# Reshaping a nanobody against a DUF1828 protein

The starting design is a 118-residue nanobody modelled against a DUF1828 domain-containing protein from Dolosigranulum pigrum.

Target: MTDEIISIRKLENTSPHFTVYELLTDRLNHINDHIVIYKVVNNQGQSYLEDDGWTLNELKMYGIKISGSVSERIYELLADHHVYRGFEQDNLYTGICSEDEIGDEVTSLLDVISSIYKEFLE

Starting binder: QGQLVESGGGLVQPGGSLRLSCADAGDTFSTSSLAWYRQAPGKERELVARIRPSGKAAYADFVKGRFTISRDNAKSTLYLQMNSLKPEDTAMYYCARRDFFVFGERYWGQGTRVTVSA

Predicted complex (target, then binder):
């Protein structure tokens, strides 16, 4: 477990093709809730991380439209951290990596999530 | 893979309460993120509330304090308790489920209608 991960919970009865772990992190969002991310592992041991759409949908729940200059700014932040936005789900996700690389990907995803919260909700 | 079926909508007076249910026949309910959306005539569908697999919930500002989202994993059922209903809450209410697949799809129900009028 990296220094940023407080606890890990394996989600049961997910897809037969993937194993999903819920990662409770020590990073706090704009209301002092712990940021939660997910590690998705395929049958070949390759992993990626995602936020389950929580970050961008929280902006939407505060009435922020993700269009125009807001959308452009979000894509800049994502690109700076090598994080991607899912087409229909608005999840923020990393590229596929090995378990040896996962610590750096955790940091990258948490950094961009924190930056989005700071820029748009704080 | 499983259909979502909403129920519990109806006609209610302002200040009243309703409890919406969403039954899911899928086998990934307990590990899925779940949500309620609503769509009023002539408006875009909007997120009302979300709940993580762990049970942690988040709410849109326009319903905070009045609505409660919950899940019963044993019954594969999602709920929305709606209190202090206002005419502005009149809408078609939809439940949604997202499975953790790489670029997985979101699954929708058919909706249940809520009408709040004197």
């Amino acid at each position: 477990m990296t220094d940023e991960i407080i606890s890990i919970r394996k989600l049961e009865n997910t897809s037969p093709h993937f194993t999903v772990y819920e990662l409770l992190t020590d990073r706090l969002n704009h209301i002092n809730d712990h940021i939660v991310i997910y590690k998705v592992v395929n049958n070949q041991g390759q992993s990626y991380l995602e936020d389950d759409g929580w970050t961008l949908n929280e902006l939407k729940m505060y009435g922020i439209k993700i269009s125009g200059s807001v959308s452009e700014r979000i894509y800049e932040l994502l690109a700076d951290h090598h994080v991607y936005r899912g087409f229909e789900q608005d999840n923020l996700y990393t590229g596929i990596c090995s378990e040896d690389e996962i610590g750096d990907e955790v940091t990258s995803l948490l950094d961009v999530i924190s930056s989005i919260y700071k820029e748009f909700l704080e | 893979q499983g259909q979502l079926v909403e129920s519990g909508g109806g006609l209610v007076q302002p200040g009243g309460s309703l409890r919406l249910s969403c039954a899911d026949a899928g086998d990934t309910f307990s590990t899925s993120s779940l949500a309620w959306y609503r769509q009023a005539p002539g408006k875009e569908r909007e997120l009302v509330a979300r709940i993580r697999p762990s049970g942690k919930a988040a709410y849109a500002d326009f319903v905070k304090g009045r609505f409660t989202i919950s899940r019963d994993n044993a019954k594969s059922t999602l709920y929305l308790q709606m209190n202090s209903l206002k005419p502005e809450d009149t809408a078609m209410y939809y439940c949604a489920r997202r499975d953790f697949f790489v670029f997985g799809e979101r699954y929708w129900g058919q909706g249940t209608r809520v009408t709040v009028s004197a």

Numbering runs sequentially along each chain, without an antibody scheme. Every structure and binding verdict here comes from computation rather than experiment.

The binder uses all three of its variable loops. CDR1 lies along the target loop around L11, CDR2 meets the helix bearing W54, and CDR3 reaches across several strands to Q89. Each candidate adds swaps to the incumbent, the best design so far. Swaps always name binder residues, and their contact partners belong to the target.

## 1. T28S and V102F

Binder T28 grazes N13 and T14, while V102 rests against Y48. The predicted verdict is essentially unchanged binding, so the starting design stays.

S28 holds no lasting contact. F102 still packs against Y48 and adds a backbone hydrogen bond to it, but the larger ring apparently offers little over valine.

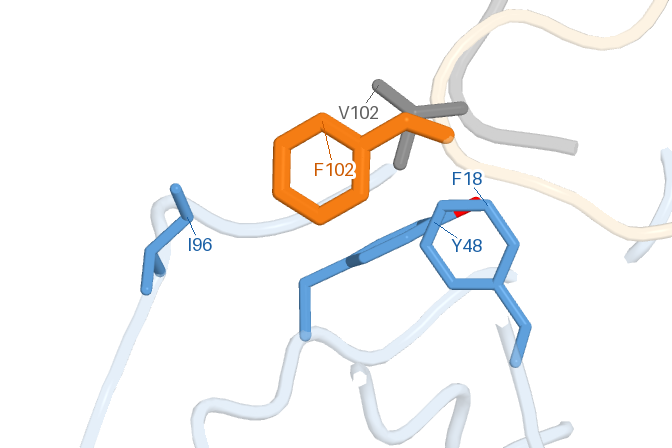
V102F near target F18, Y48 and I96, with the old side chain gray, the new one orange and target residues blue. In every panel, a dashed line is a polar contact in that particular model; the text counts only contacts that most of the models share.

## 2. D27S and A58Y

Binder D27 only brushes N13, and A58 sits against W54. Here is the call: predicted binding is sharply down, and the pair is dropped.

The variant cannot be placed reliably on the target. Since D27 is peripheral, the likelier cause is a bulky tyrosine crowding the helix.

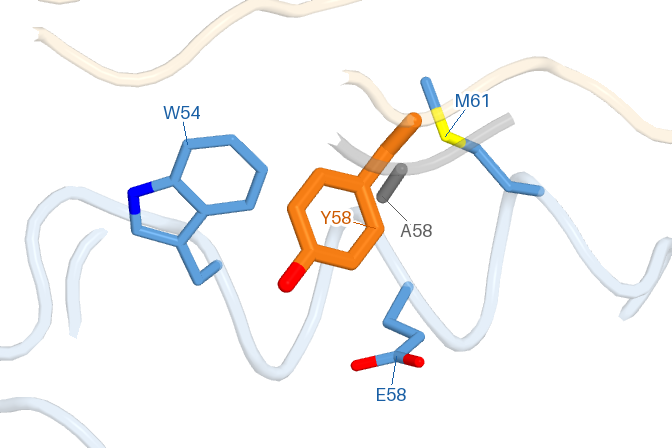
A58Y beside target W54, E58 and M61.

## 3. R50N, R52S and R98Y

Binder R50 hydrogen-bonds to the G53 backbone and lies against W54 and N57. R52 contacts V36 and W54, and R98 forms salt bridges with E50 and D52. The modelled interface after these swaps is plausibly far less stable, and the incumbent stays.

No dependable pose emerges. Removing three long, positive side chains from an acidic surface probably costs both attraction and packing, though their shares cannot be separated.

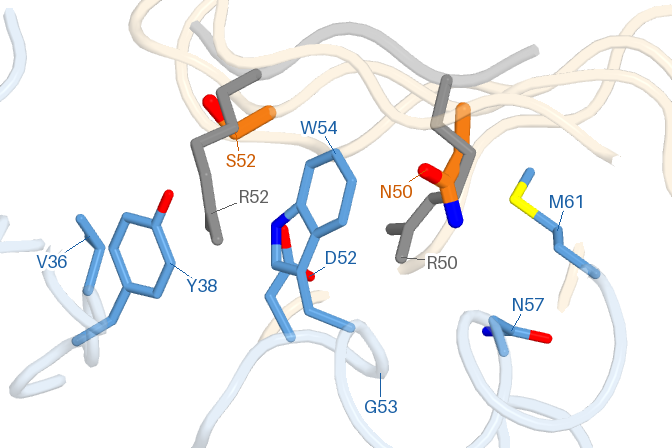
R50N and R52S among target V36, G53, W54 and N57.

## 4. S33L, K56R and R98E

Binder S33 hydrogen-bonds to D52, K56 pairs with target D33, and R98 pairs with E50 and D52. Make these swaps and the design ends up a much weaker predicted binder, so none is kept.

Its placement is uncertain. Leucine's side chain cannot replace serine's hydrogen bond, and glutamate may be repelled by the acids that arginine attracted.

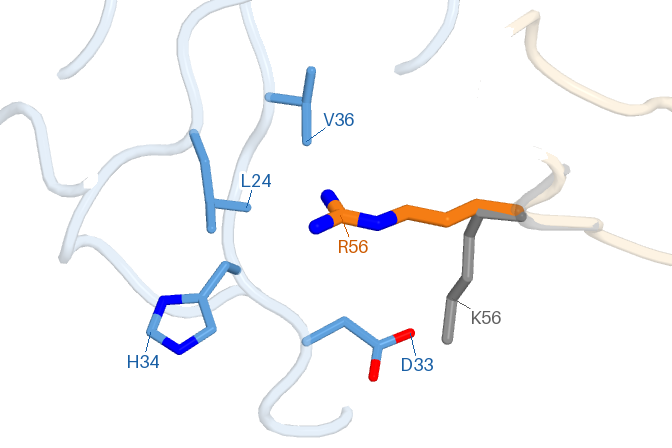
K56R, overlaid on the earlier design's pose, near target D33, H34 and V36.

## 5. F101L and F103V

In CDR3, F101 touches S15 and F18, and F103 leans on Y93. Binding-wise, the variant is predicted to be about unchanged, leaving the incumbent in place.

L101 keeps the F18 contact and gains a backbone hydrogen bond to Y48, while V103 loses steady contact. Neither aromatic ring seems essential.

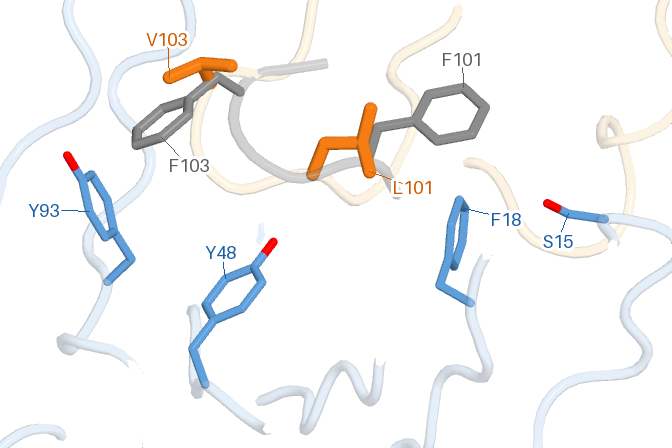
F101L and F103V with target S15, F18, Y48 and Y93.

## 6. D27N and R52Y

Binder D27 skims N13, whereas R52 lies against V36 and W54. The variant is predicted to bind far less tightly than the incumbent and is set aside.

There is no trustworthy pose to inspect. Suspicion falls on position 52, where a rigid ring may not fit the space that flexible arginine occupies.

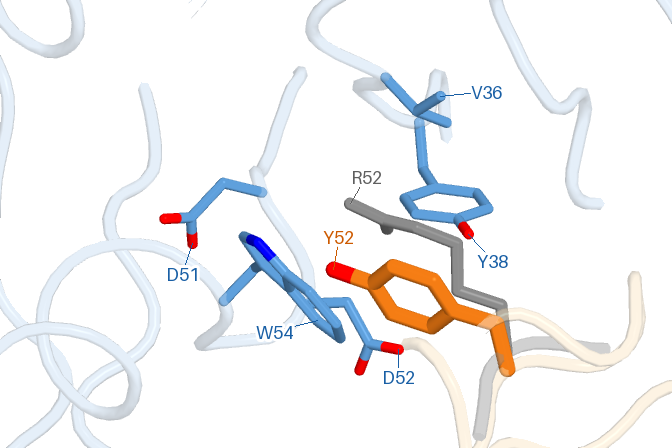
R52Y near target V36, Y38 and W54.

## 7. R52K and G104H

Binder R52 contacts V36 and W54, and the G104 backbone hydrogen-bonds to Q89. The computed verdict is greatly reduced binding, and the incumbent holds.

The complex is too uncertain for contacts to be read. Lysine preserves the charge, so arginine's flat guanidinium group may matter, but histidine could also disturb a glycine-dependent bend in CDR3.

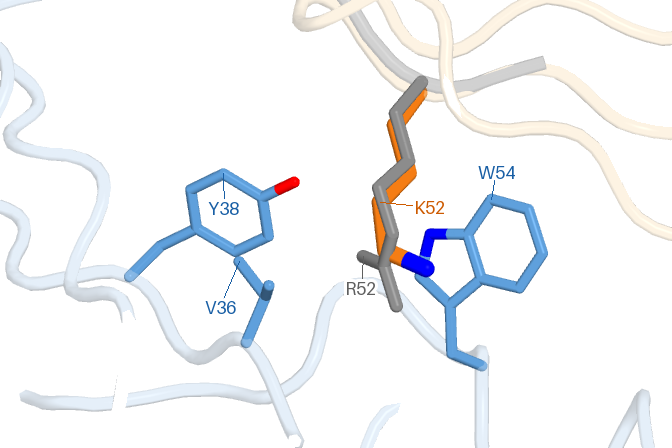
R52K beside target V36, Y38 and W54.

## 8. D27T and R98N

Binder D27 grazes N13. R98 makes salt bridges to E50 and D52 and packs against Q89 and N91. Here is the call: predicted binding is roughly flat, so neither swap is adopted.

T27 remains marginal. N98 loses the salt bridges but still touches Q89, and binder D99 gains a backbone hydrogen bond to Q89. That bond may compensate, or the bridges may be worth little once the cost of shedding water is paid.

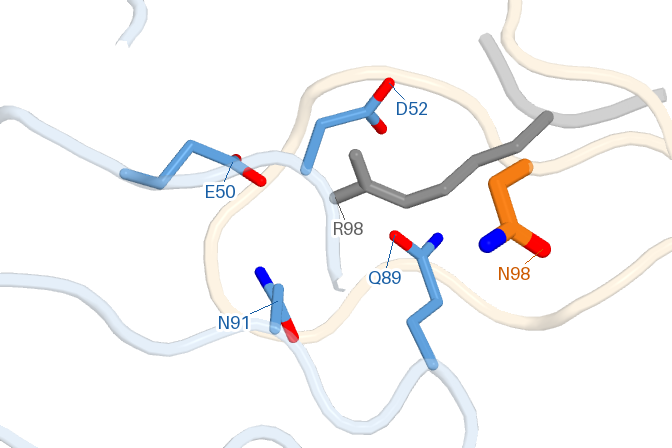
R98N with target E50, D52, Q89 and N91.

## 9. R50E and R98Y

Binder R50 engages G53, W54 and N57, while R98 pairs with E50 and D52. The computed interface is plausibly much less stable afterward, and the candidate is discarded.

No reliable pose is found. Because candidate 8 tolerates losing the charge at 98, the stronger suspect is R50E, which would put an acid near target D52 and E58.

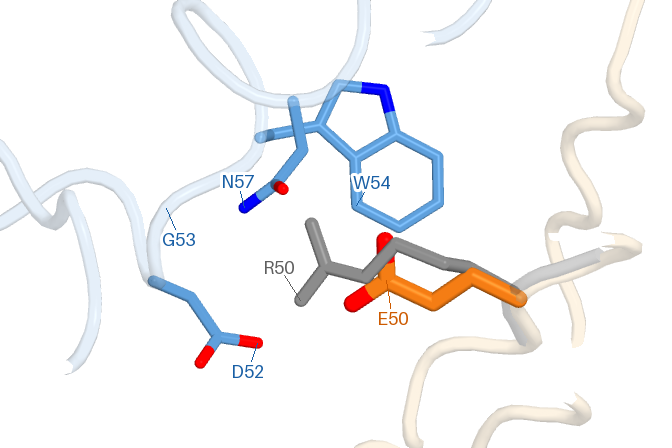
R50E, overlaid on the earlier design's pose, near target D52, G53, W54 and N57.

## 10. A58G and F101G

Binder A58 touches W54, and F101 touches S15 and F18. Swap in both glycines and the design ends up a stronger predicted binder, becoming the incumbent.

G58 only brushes W54 and M61, and G101 makes a backbone hydrogen bond to Y48. Binder R50 gives up its bond to G53 and now bonds to the W54 backbone and pairs with E58. Less bulk may let the loops settle differently, though neither swap can be credited alone.

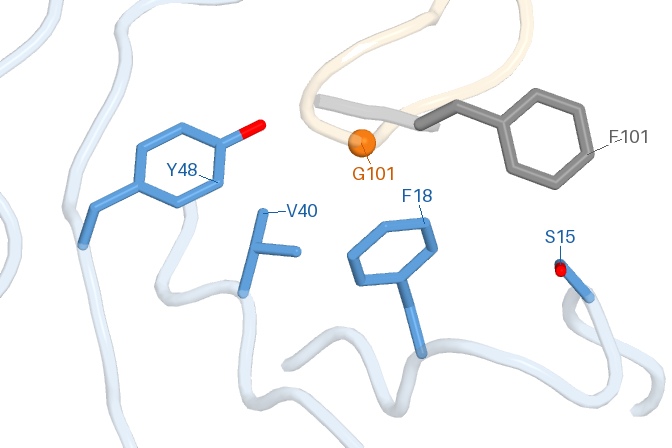
F101G among target S15, F18, V40 and Y48.

## 11. T31Y and G101W

Binder T31 lies against L11, E12 and T14, and G101 bonds to Y48 through its backbone. In predicted binding, this variant is impaired, so the incumbent stays.

Y31 contacts L11, E12 and N13 and hydrogen-bonds to the S15 backbone. W101 keeps the Y48 bond and reaches F18. Elsewhere, binder D61 loses its backbone bond with target M61, suggesting that the added bulk shifts the binder.

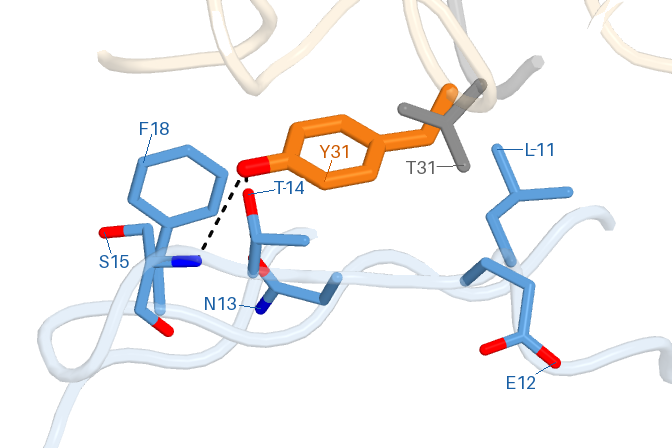
T31Y along target L11, E12, N13, T14 and S15.

## 12. T31E, S33M and Y59R

Binder T31 rests on L11, E12 and T14, S33 hydrogen-bonds to D52, and Y59 skims M61. The modelled complex holds together less tightly than the incumbent's, and the swaps are dropped.

E31 gains a salt bridge to R9 and hydrogen bonds to the E12 backbone, while R59 stays peripheral. M33 packs against D52 and W54 without serine's hydrogen bond. Covering an acid with a nonpolar side chain may outweigh the gains.

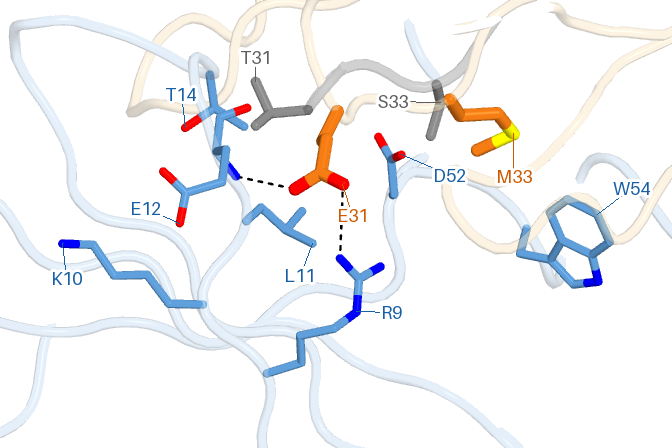
T31E and S33M with target R9, E12, D52 and W54.

## 13. R98I and G104K

Binder R98 pairs with E50 and D52 and contacts Q89 and N91, while the G104 backbone bonds to Q89. The predicted verdict is reduced binding, and the incumbent remains.

I98 hardly reaches D52 or Q89, though K104 keeps the backbone bond. Binder R50 shifts toward D52 and G53, losing its salt bridge to E58. Since asparagine is tolerated at 98, isoleucine's branched, nonpolar shape or the loss of glycine at 104 seems a likelier cause than lost charge.

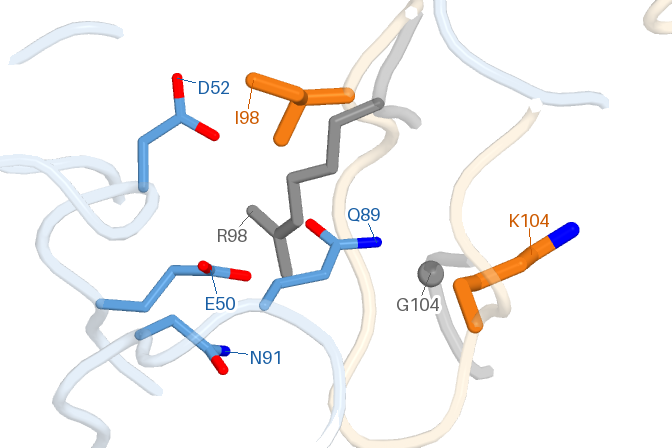
R98I and G104K near target E50, D52, Q89 and N91.

## 14. R50I and R52P

Binder R50 lies along W54, N57 and M61, bonding to the W54 backbone and pairing with E58. R52 contacts V36 and W54 and hydrogen-bonds to Y38. Here is the call: predicted binding is steeply down, so both arginines stay.

I50 still touches W54 and M61, and P52 touches W54, but the polar bonds at both positions vanish. Nonpolar contact alone appears insufficient, and proline may also distort CDR2.

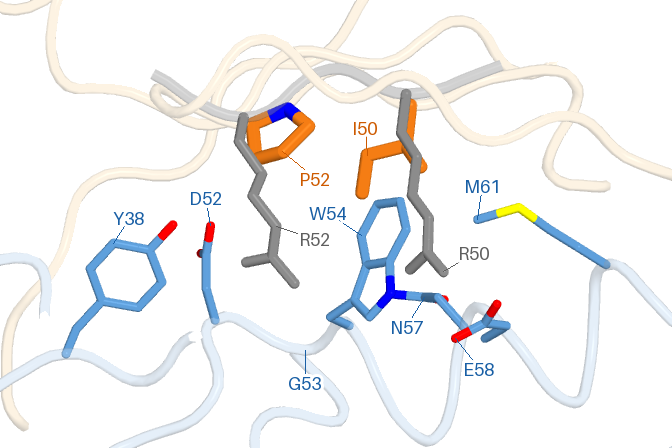
R50I and R52P among target Y38, W54, E58 and M61.

## 15. E105K and R106I

Binder E105 grazes Q89, and R106 hydrogen-bonds to it. The modelled interface after these swaps is plausibly more stable, and this candidate becomes the incumbent.

K105 lightly contacts E88 and Q89, and I106 packs against Q89. Binder R98 loses its E50 salt bridge but bonds to the D52 and Q89 backbones, and the backbone of binder D99 bonds to Q89. Replacing an acid with a base near E88 may help, as may the closer fit around Q89.

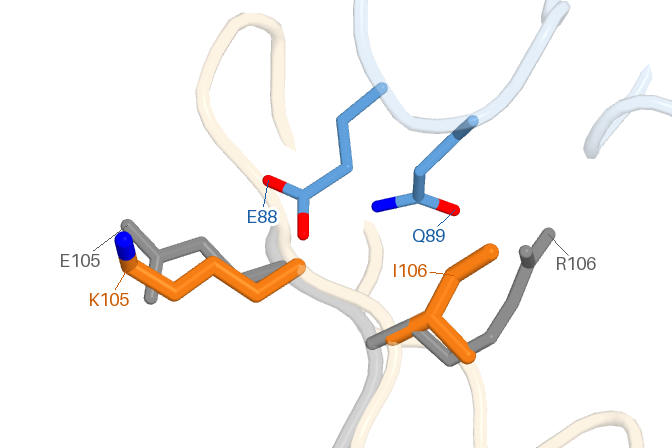
E105K and R106I beside target E88 and Q89.

## 16. T31S, R98Y and D99E

Binder T31 touches L11 and bonds to the E12 backbone, R98 engages D52 and Q89, and the D99 backbone bonds to Q89. Binding-wise, the variant is predicted to be improved, and all three swaps are kept.

S31 contacts L11 and T14 and bonds to the N13 backbone, Y98 rests on Q89, and E99 retains the backbone bond. Binder S30 gains a bond to N13, and I106 reaches E88. R50 trades its bonds with W54 and E58 for one to the D52 backbone.

The gain may come from a better fit to both target loops. R98Y also appears in candidates 3 and 9, so their losses probably reflect the accompanying swaps, although the surrounding design has since changed.

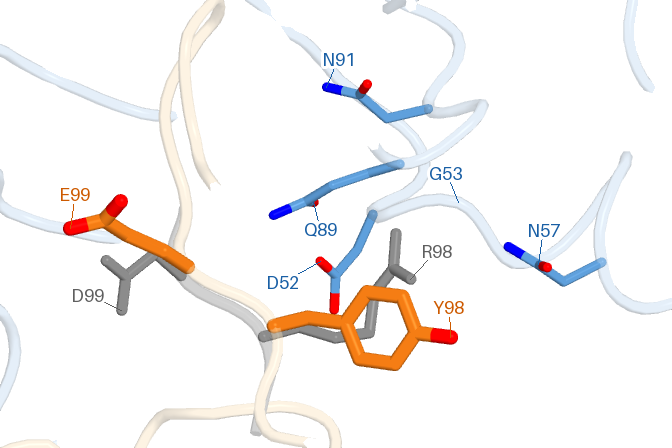
R98Y and D99E with target D52, Q89 and N91.

## What this target wants from a binder

Candidate 16 is the best design overall, with far better predicted binding than the start and a confidently modelled interface. It carries T31S, A58G, R98Y, D99E, F101G, E105K and R106I.

Final binder: QGQLVESGGGLVQPGGSLRLSCADAGDTFSSSSLAWYRQAPGKERELVARIRPSGKAGYADFVKGRFTISRDNAKSTLYLQMNSLKPEDTAMYYCARYEFGVFGKIYWGQGTRVTVSA

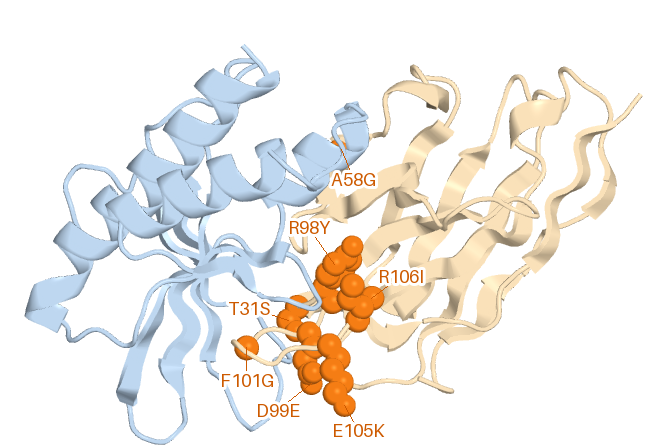
The whole final complex, with the target pale blue, the binder pale orange and side chains that differ from the start as orange spheres.

The predictions favor arginine at binder positions 50 and 52, combining packing on target W54 with hydrogen bonds nearby. Every candidate that replaces either fares far worse, although no swap is tested alone. Binder F100, lying against target L11, V20 and Y38, looks like an aromatic anchor but is never varied. Binder K56 keeps its salt bridge to target D33.

They also favor small residues: serine at 31 and 33 for hydrogen bonding, and glycine at 58 and 101. CDR3 holds target Y48 and Q89 largely through its backbone, with K105 and I106 packing around E88 and Q89. Position 98 needs no positive charge, and tyrosine suits it in the final setting.

The predictions argue against bulk at 31, 33 and 58, an acid at 50 and, more tentatively, replacing G104. Extra local contacts appear worthwhile only when the rest of the interface can accommodate them.